# A two-helix minibinder against a DUF222 protein

The target was a DUF222 domain-containing protein from Euzebya, possibly a single domain of it.

Target sequence: MHDAKGNAVTIDLTEDTTHRRFGAATLPVGRRAQLIALQQQLEWCEQAVIRTQRDADRAMRNSDLPDAERWQAVQRLRALSWKVCREVLPLISRVPPGLRDHDAFRGVEEAGHSLRRRTEDAMRDNANYAVDLVNAANDRTPVRW

Starting binder, 63 residues: DEIKEFLKELLHFIKEQLPEVKRILKKAKKAPGSPEEKEMIKSFEENIKEAKEIIKDLEEMLN

In silico complex, binder last:
């Protein structure tokens, strides 16, 4: 189903892609399918981080954009990046040891490393954007005599 | 092993980012201005709280 707001829903990690849904599967069905689903979740999160990072960079480069919209873009990237670190990347540690020898687990590992590196890069960019916005706000608001 | 190293790298990165967020927050609080800046301060305070929770969770996973 397509969300009318589009952007915000792409980062909702609590629906079909969370560890709760993955870990709650009690039927003896497809260990490979469970690993592929986790890999897809990691890949979808990475695409969301890439899009949100690009949106923040675009907002920062747009000289005509109001600061409030720049802050919104920066804060969306921060919220997504922290949610990935808190809720998504740790799911890899919850894969049972018996599944870690499965050949499909390599895809999970590769997607996990890719997502981690992307998220780290996004968080570094986000910190730099926040500094730039704070500095710009201080220059426009003469709070010193 | 590989998963522990993965989690260690993530933990290390989050611990490095936390002082940077606190430094930015301090700078923003010295010159509070527009409603947008006040909203940003609240968001950063919330992120610091969440970062501490993530660090705690990751440390438990590693031990």
């Amino acid at each position: 189903m397509h969300d009318a707001k589009g952007n915000a829903v792409t980062i909702d990690l609590t629906e079909d892609t969370t560890h709760r849904r993955f870990g709650a599967a009690t039927l003896p069905v497809g260990r490979r399918a469970q690993l592929i689903a986790l890999q897809q979740q990691l890949e979808w999160c990475e695409q969301a981080v890439i899009r949100t990072q690009r949106d923040a960079d675009r907002a920062m480069r747009n000289s005509d954009l109001p600061d409030a919209e720049r802050w919104q873009a920066v804060q969306r990237l921060r919220a997504l990046s922290w949610k990935v670190c808190r809720e998504v990347l740790p799911l890899i540690s919850r894969v049972p040891p018996g599944l870690r020898d499965h050949d499909a687990f390599r895809g999970v590992e590769e997607a996990g490393h890719s997502l981690r590196r992307r998220t780290e890069d996004a968080m570094r960019d986000n910190a730099n954007y926040a500094v730039d916005l704070v500095n710009a706000a201080n220059d426009r608001t003469p709070v010193r005599w | 092993d590989e998963i522990k190293e993965f989690l260690k790298e993530l933990l290390h990165f989050i611990k490095e980012q936390l002082p940077e967020v606190k430094r930015i927050l301090k700078k923003a609080k010295k010159a509070p201005g527009s409603p947008e800046e006040k909203e940003m301060i609240k968001s950063f305070e919330e992120n610091i709280k969440e970062a501490k929770e993530i660090i705690k969770d990751l440390e438990e996973m590693l031990n």

The binder laid two helices against a helical face of the target. Along its first helix, Ile3, Phe6, Leu7 and Leu10 covered a largely nonpolar patch around the target's Leu89, Ile92 and Phe105, while Phe13 rested on the target's Glu120, Met123 and Arg124. Its second helix ran past the target's Trp71, Arg78, Trp82 and Arg86. All structures and binding outcomes here were predicted by computer, and none was measured. Mutations always refer to the binder.

## 1. p.Leu7Tyr/p.Leu10Met/p.Ile54Met

The p.Leu7Tyr/p.Leu10Met/p.Ile54Met variant was predicted to bind better than the starting design. Leu7 had reached only the target's Ser93, whereas the larger Tyr7 also covered Leu89 and Pro90 and hydrogen-bonded to the target backbone. Met10 kept the same partners as leucine, and Met54 added the target's Cys85 to Trp82 and Arg86. Fuller coverage of nonpolar surface plausibly helped, though no single mutation could be credited. All three were carried forward.

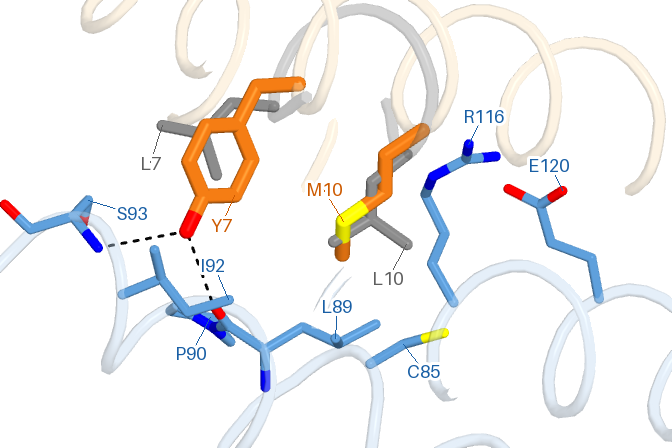
p.Leu7Tyr and p.Leu10Met near the target's Cys85, Leu89, Pro90 and Ser93, with old side chains gray, new ones orange and target residues blue. These views use one predicted model apiece and draw its polar contacts as dashes; the text goes by what most predictions agree on, which may be fewer bonds.

## 2. p.Phe6Thr/p.Glu9Gln/p.Phe13Ile

Modeling suggested that p.Phe6Thr/p.Glu9Gln/p.Phe13Ile greatly loosened binding relative to the best design so far. Phe6 had nestled among the target's Leu89, Ile92, Gly112, His113 and Arg116, Glu9 had paired with Arg116, and Phe13 had covered Met123 and its neighbors. The variant could not be placed reliably. Losing two rings and a salt bridge together probably removed too much, and it was discarded.

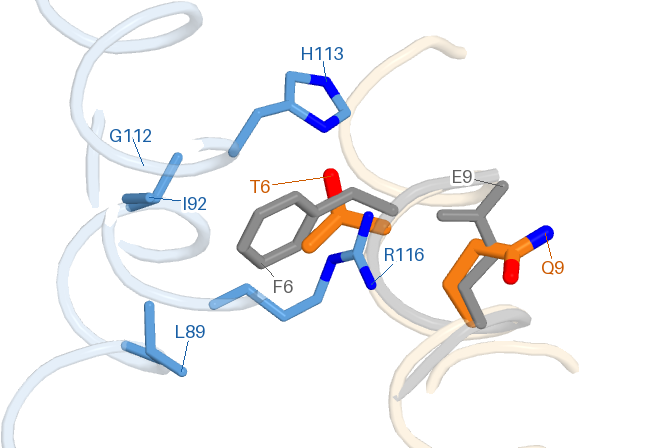
p.Phe6Thr and p.Glu9Gln laid onto the earlier pose, beside the target's Leu89, Ile92, His113 and Arg116.

## 3. p.Glu2Arg/p.Tyr7Phe

Introduced into the binder, p.Glu2Arg/p.Tyr7Phe gave a much improved predicted affinity. Glu2 had sat near the target's Glu109, like charge against like. Arg2 formed a salt bridge there instead, although it lay near the target's positive Arg106. Phe7 gave up tyrosine's hydrogen bonds but still covered the target's Leu89, Pro90 and Ser93, suggesting that the ring mattered more than the hydroxyl. The charge reversal was an appealing explanation, but was not tested alone. This became the best design so far.

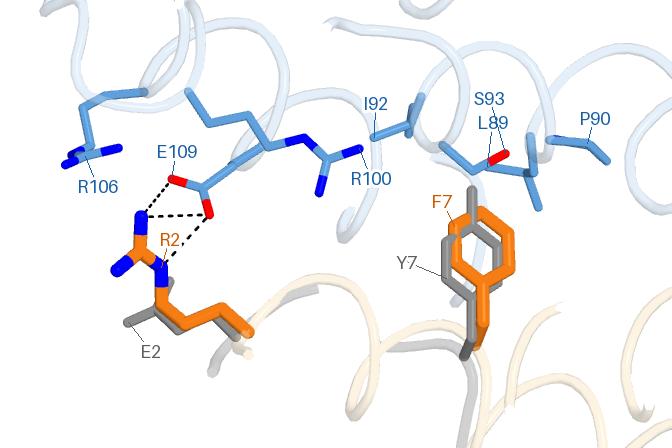
p.Tyr7Phe and p.Glu2Arg with the target's Leu89, Pro90, Ser93, Arg106 and Glu109.

## 4. p.Phe7Lys/p.Glu9His/p.Met54Leu

The modeled affinity of p.Phe7Lys/p.Glu9His/p.Met54Leu sank far below that of the best design so far. Lys7 retained only the target's Ser93, abandoning Leu89 and Pro90. His9 touched the target's Arg116 without a salt bridge, and Leu54 kept the target's Cys85 but lost Trp82 and Arg86. The interface thinned in three places, any of which could have contributed. None of the mutations was kept.

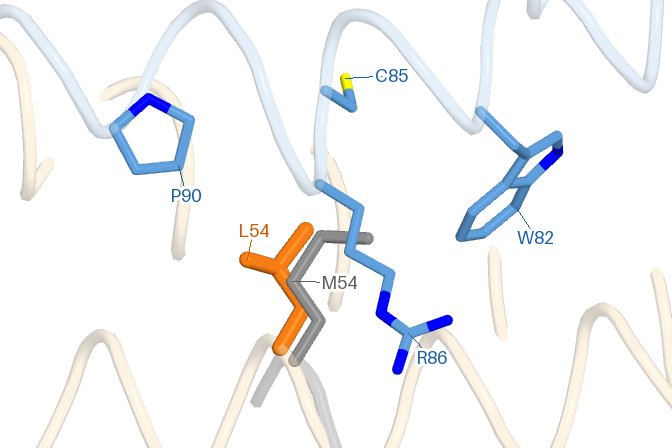
p.Met54Leu beside the target's Trp82, Cys85, Arg86 and Pro90.

## 5. p.Ile3Val/p.Met10Leu

The p.Ile3Val/p.Met10Leu variant was predicted to bind about as well as the best design so far. Val3, though smaller, still met the target's Arg100 and Phe105. Leu10 kept methionine's contacts with the target's Leu89 and Arg116 and added Cys85. Both sites seemed to tolerate similar aliphatic side chains, and Ile3 and Met10 stayed.

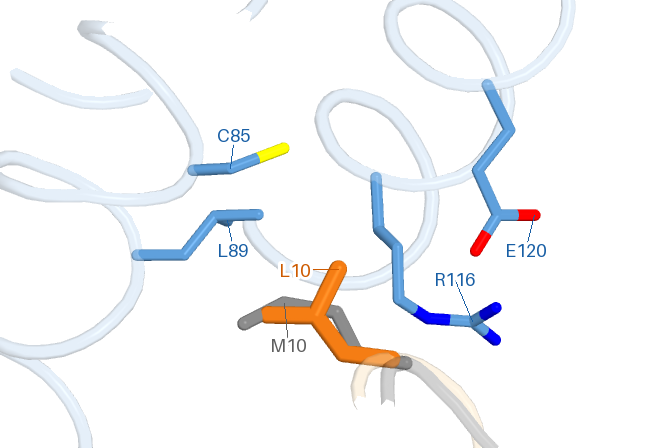
p.Met10Leu among the target's Cys85, Leu89, Arg116 and Glu120.

## 6. p.Met10Phe/p.Ser43Glu

The modeled complex indicated that p.Met10Phe/p.Ser43Glu loosened binding considerably. Locally, both looked reasonable: Phe10 lay against the target's Cys85, Leu89 and Arg116, and Glu43 replaced serine's hydrogen bonds to the target's Arg78 with a salt bridge. However, the binder's Ile14 and Gln17 both lost the target's Trp82, and Ile14 also lost Cys85. The rigid ring may have propped the first helix away from that surface. The pair was dropped.

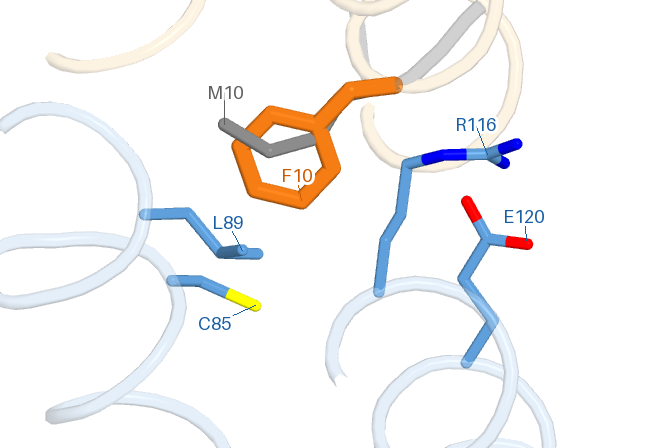
p.Met10Phe among the target's Cys85, Leu89, Arg116 and Glu120.

## 7. p.Phe6Ile/p.Glu37Leu

With p.Phe6Ile/p.Glu37Leu, the computed affinity was compromised. Ile6 still met the target's Gly112, His113 and Arg116, but no longer reached Leu89 and Ile92. Leu37 made no lasting contact where glutamate had touched the target's Trp71. Hydrophobicity alone seemed insufficient at position 6, where a ring could span both sides of the site, although position 37 may have shared the cost. Neither mutation was retained.

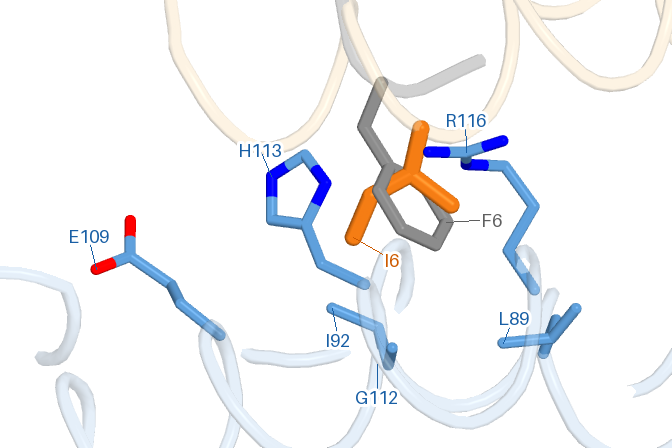
p.Phe6Ile with the target's Leu89, Ile92, Gly112, His113 and Arg116.

## 8. p.Lys27Leu/p.Glu36Val

The predicted affinity of p.Lys27Leu/p.Glu36Val stayed roughly level with the best design so far. Leu27 traded a hydrogen bond to the target's Asn135 for contact with Val134, and Val36 touched the target's Trp71 as well as Ala68. Extra nonpolar contact at this end of the binder brought no evident net benefit, so Lys27 and Glu36 remained.

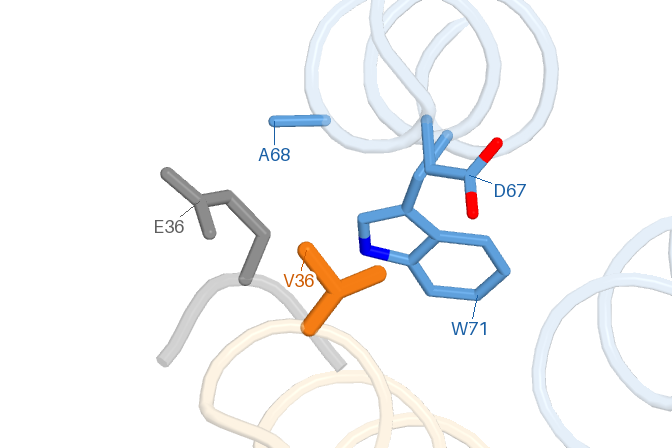
p.Glu36Val near the target's Asp67, Ala68 and Trp71.

## 9. p.Phe6Ser/p.Glu9Pro

For p.Phe6Ser/p.Glu9Pro, the predicted binding was far worse, and no dependable pose emerged. Serine was too small to fill the space Phe6 had occupied between the target's Leu89 and His113. Proline could not replace Glu9's salt bridge to the target's Arg116 and, lacking a backbone amide hydrogen, may also have disrupted the helix. The variant was discarded.

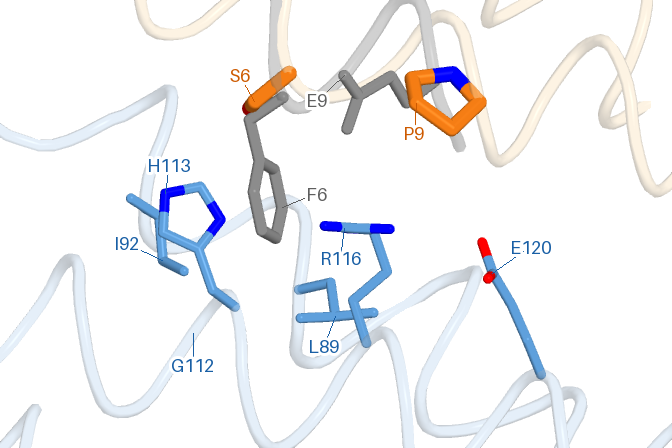
p.Phe6Ser and p.Glu9Pro with the target's Leu89, Ile92, His113 and Arg116.

## 10. p.Phe44Tyr/p.Glu53Asp

Modeling suggested that p.Phe44Tyr/p.Glu53Asp tightened binding. Tyr44 lay against the target's Arg78 as phenylalanine had, a common pairing of an aromatic ring with arginine. Position 53 had no persistent target contact just before or after the change. The binder's Val21 newly reached the target's Trp82, but the contacts did not clearly explain the gain. Both mutations entered the best design so far.

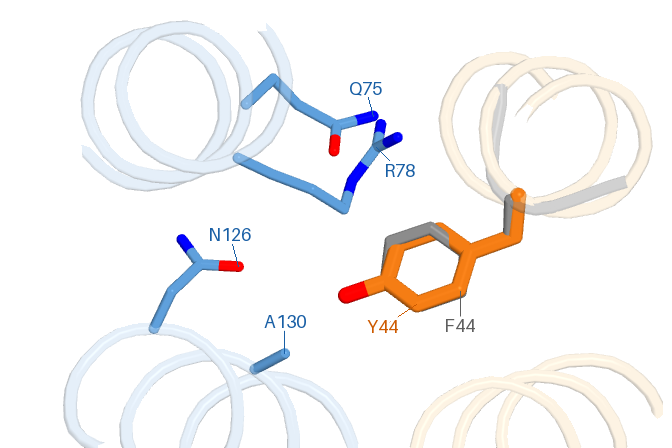
p.Phe44Tyr near the target's Gln75, Arg78, Asn126 and Ala130.

## 11. p.Met40Tyr/p.Tyr44Leu

Introducing p.Met40Tyr/p.Tyr44Leu lowered the predicted affinity. Met40 had touched the target's Trp71 and Gln75. Tyr40 added Val74, Arg78 and Ala130 and a hydrogen bond to Asn126, while Leu44 only grazed Arg78. Elsewhere, the binder's Met10 lost the target's Arg116, and its Ile14 and Gln17 lost Trp82. Local gains apparently failed to offset these losses, and the pair was rejected.

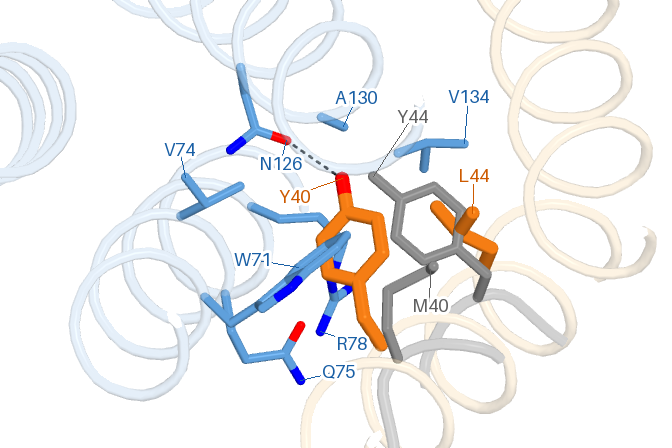
p.Met40Tyr and p.Tyr44Leu with the target's Trp71, Val74, Gln75, Arg78 and Asn126.

## 12. p.Ala31Asn/p.Met40Tyr/p.Glu50Ile

The computed affinity of p.Ala31Asn/p.Met40Tyr/p.Glu50Ile fell well below that of the best design so far. Ala31, in the binder's loop, had merely brushed the target's Asn138, but Glu50 had formed a salt bridge with the target's Arg86, which isoleucine could not make. Position 40 again gained bulk beside the target's Trp71. Without a trustworthy pose, the causes could not be separated, and nothing was kept.

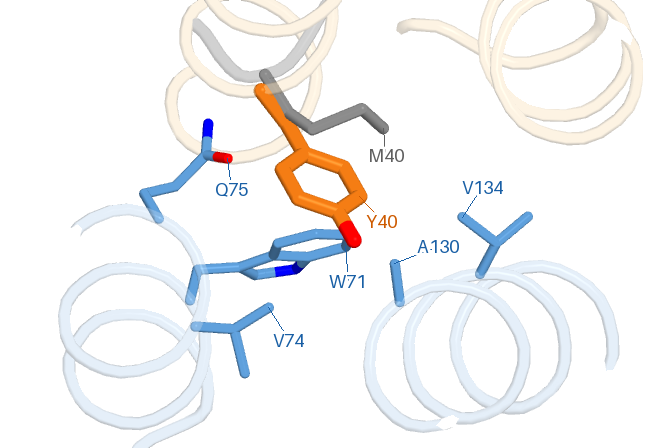
p.Met40Tyr laid onto the earlier pose, near the target's Trp71, Val74 and Gln75.

## 13. p.Arg2Tyr/p.Phe13Arg

The p.Arg2Tyr/p.Phe13Arg variant was predicted to bind far worse. The mutations removed the salt bridge to the target's Glu109 and put a positive charge where a ring had covered Met123, beside Arg124. The binder adopted a different pose, with Tyr2 at the target's Gln41, Glu87, Val88 and Leu91, and Arg13 hydrogen-bonded to the target's Gln34. The move suggested that the original site no longer suited it. Both mutations were dropped.

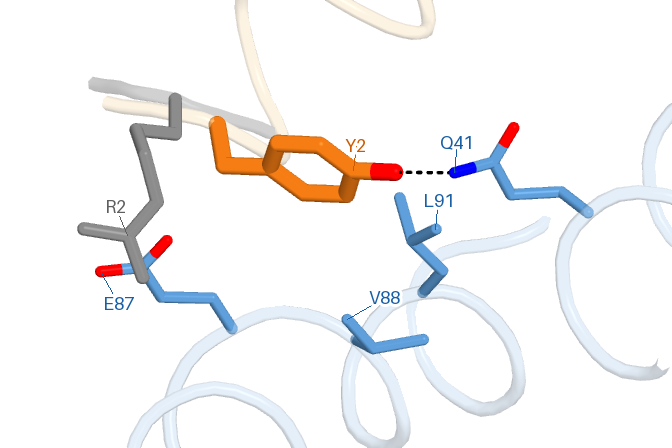
p.Arg2Tyr, with the old binder laid onto the new pose, near the target's Gln41, Glu87, Val88 and Leu91.

## 14. p.Ser34Asn/p.Ser43Asp

In the modeled complex, p.Ser34Asn/p.Ser43Asp left binding essentially unchanged. Asn34, at a loop position previously without a regular partner, just skimmed the target's Ala137. Asp43 replaced serine's hydrogen bond to the target's Arg78 with a salt bridge and also bonded to Gln75. An acid was thus tolerated here, its new bonds perhaps only repaying the cost of shedding water. Both serines stayed.

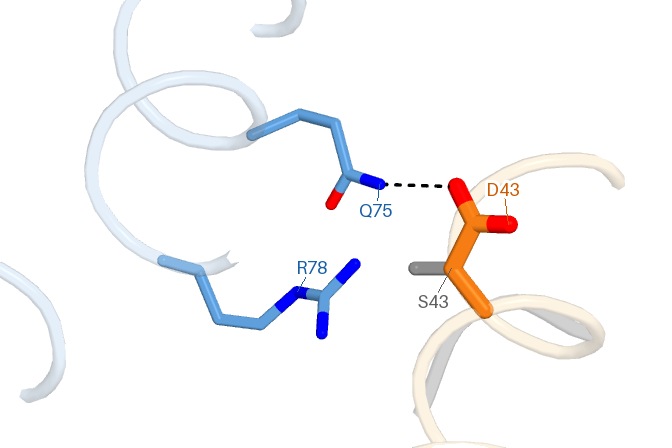
p.Ser43Asp beside the target's Gln75 and Arg78.

## 15. p.Met40Tyr/p.Asp53Glu

Introduced together, p.Met40Tyr/p.Asp53Glu sharply reduced the predicted affinity. Tyr40 again spread from the target's Trp71 to Ala130 and hydrogen-bonded to Asn126, while neither acid at position 53 held a target contact. The binder's Met10 lost the target's Arg116, and its Ile14 and Val21 lost Trp82. The resemblance to variant 11 suggested that Tyr40 shifted the first helix unfavorably, although it was never tested alone. The variant was set aside.

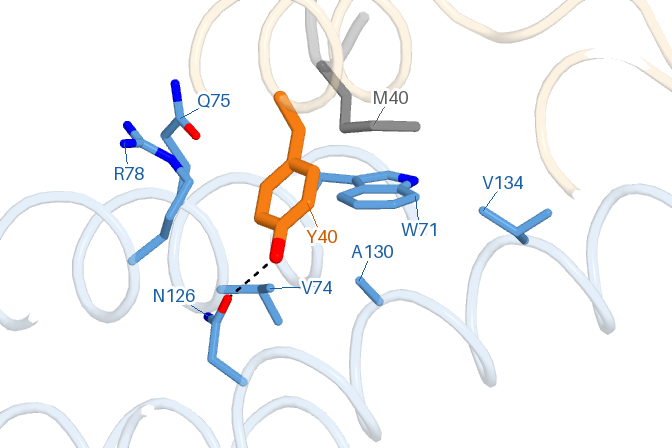
p.Met40Tyr among the target's Trp71, Gln75, Arg78, Asn126 and Ala130.

## 16. p.Phe7Ser/p.Tyr44Arg

The predicted affinity of p.Phe7Ser/p.Tyr44Arg dropped far below that of the best design so far. The variant lost the ring covering the target's Leu89, Pro90, Ile92 and Ser93, and its new arginine would have faced the target's Arg78, inviting repulsion. The binder settled in another pose, with Ser7 hydrogen-bonded to the target's Gln34 and Arg44 hardly reaching the target's Gln47. Neither mutation was kept.

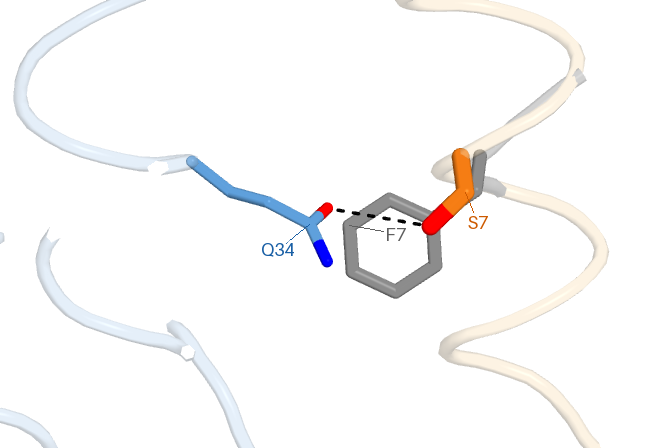
p.Phe7Ser, with the old binder laid onto the new pose, near the target's Gln34.

## What this target wants from a binder

The best design overall was variant 10, which differed from the start by p.Glu2Arg/p.Leu7Phe/p.Leu10Met/p.Phe44Tyr/p.Glu53Asp/p.Ile54Met. Its interface was modeled with confidence, and its predicted binding was far better than the starting design's.

Final sequence: DRIKEFFKEMLHFIKEQLPEVKRILKKAKKAPGSPEEKEMIKSYEENIKEAKDMIKDLEEMLN

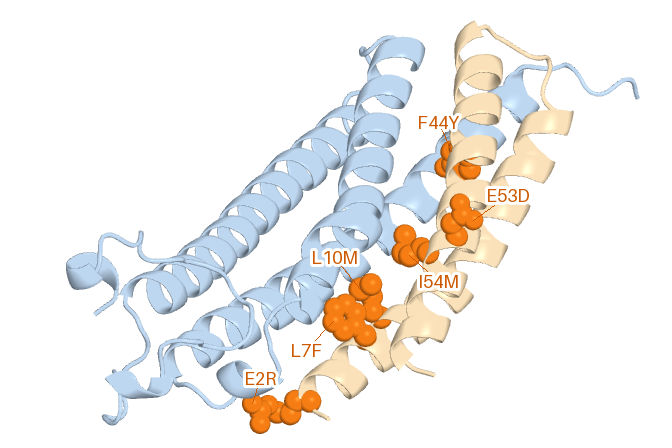
The final complex, with the target pale blue, the binder pale orange and side chains that differ from the start as orange spheres.

Because mutations always came in groups, the preferences at individual positions remained inferences. The predictions favored aromatic rings at binder positions 6 and 7, around the target's Leu89 and Ile92, at 13 over Met123, and at 44 against Arg78. They favored methionine or leucine at 10, and methionine at 54 against the target's Trp82, Cys85 and Arg86. Around this core, the preferred designs paired opposite charges: the binder's Arg2, Glu9 and Glu50 with the target's Glu109, Arg116 and Arg86, respectively. Binder positions 3, 27, 34, 36 and 43 tolerated some variation.

The predictions argued against replacing those four rings with smaller or positively charged side chains, against proline within the first helix, and against bulky rings at 10 or 40. Those added rings made contacts of their own, but came with lost packing on the target's Trp82, so the models favored side chains that filled their sites while leaving the rest of the binder seated.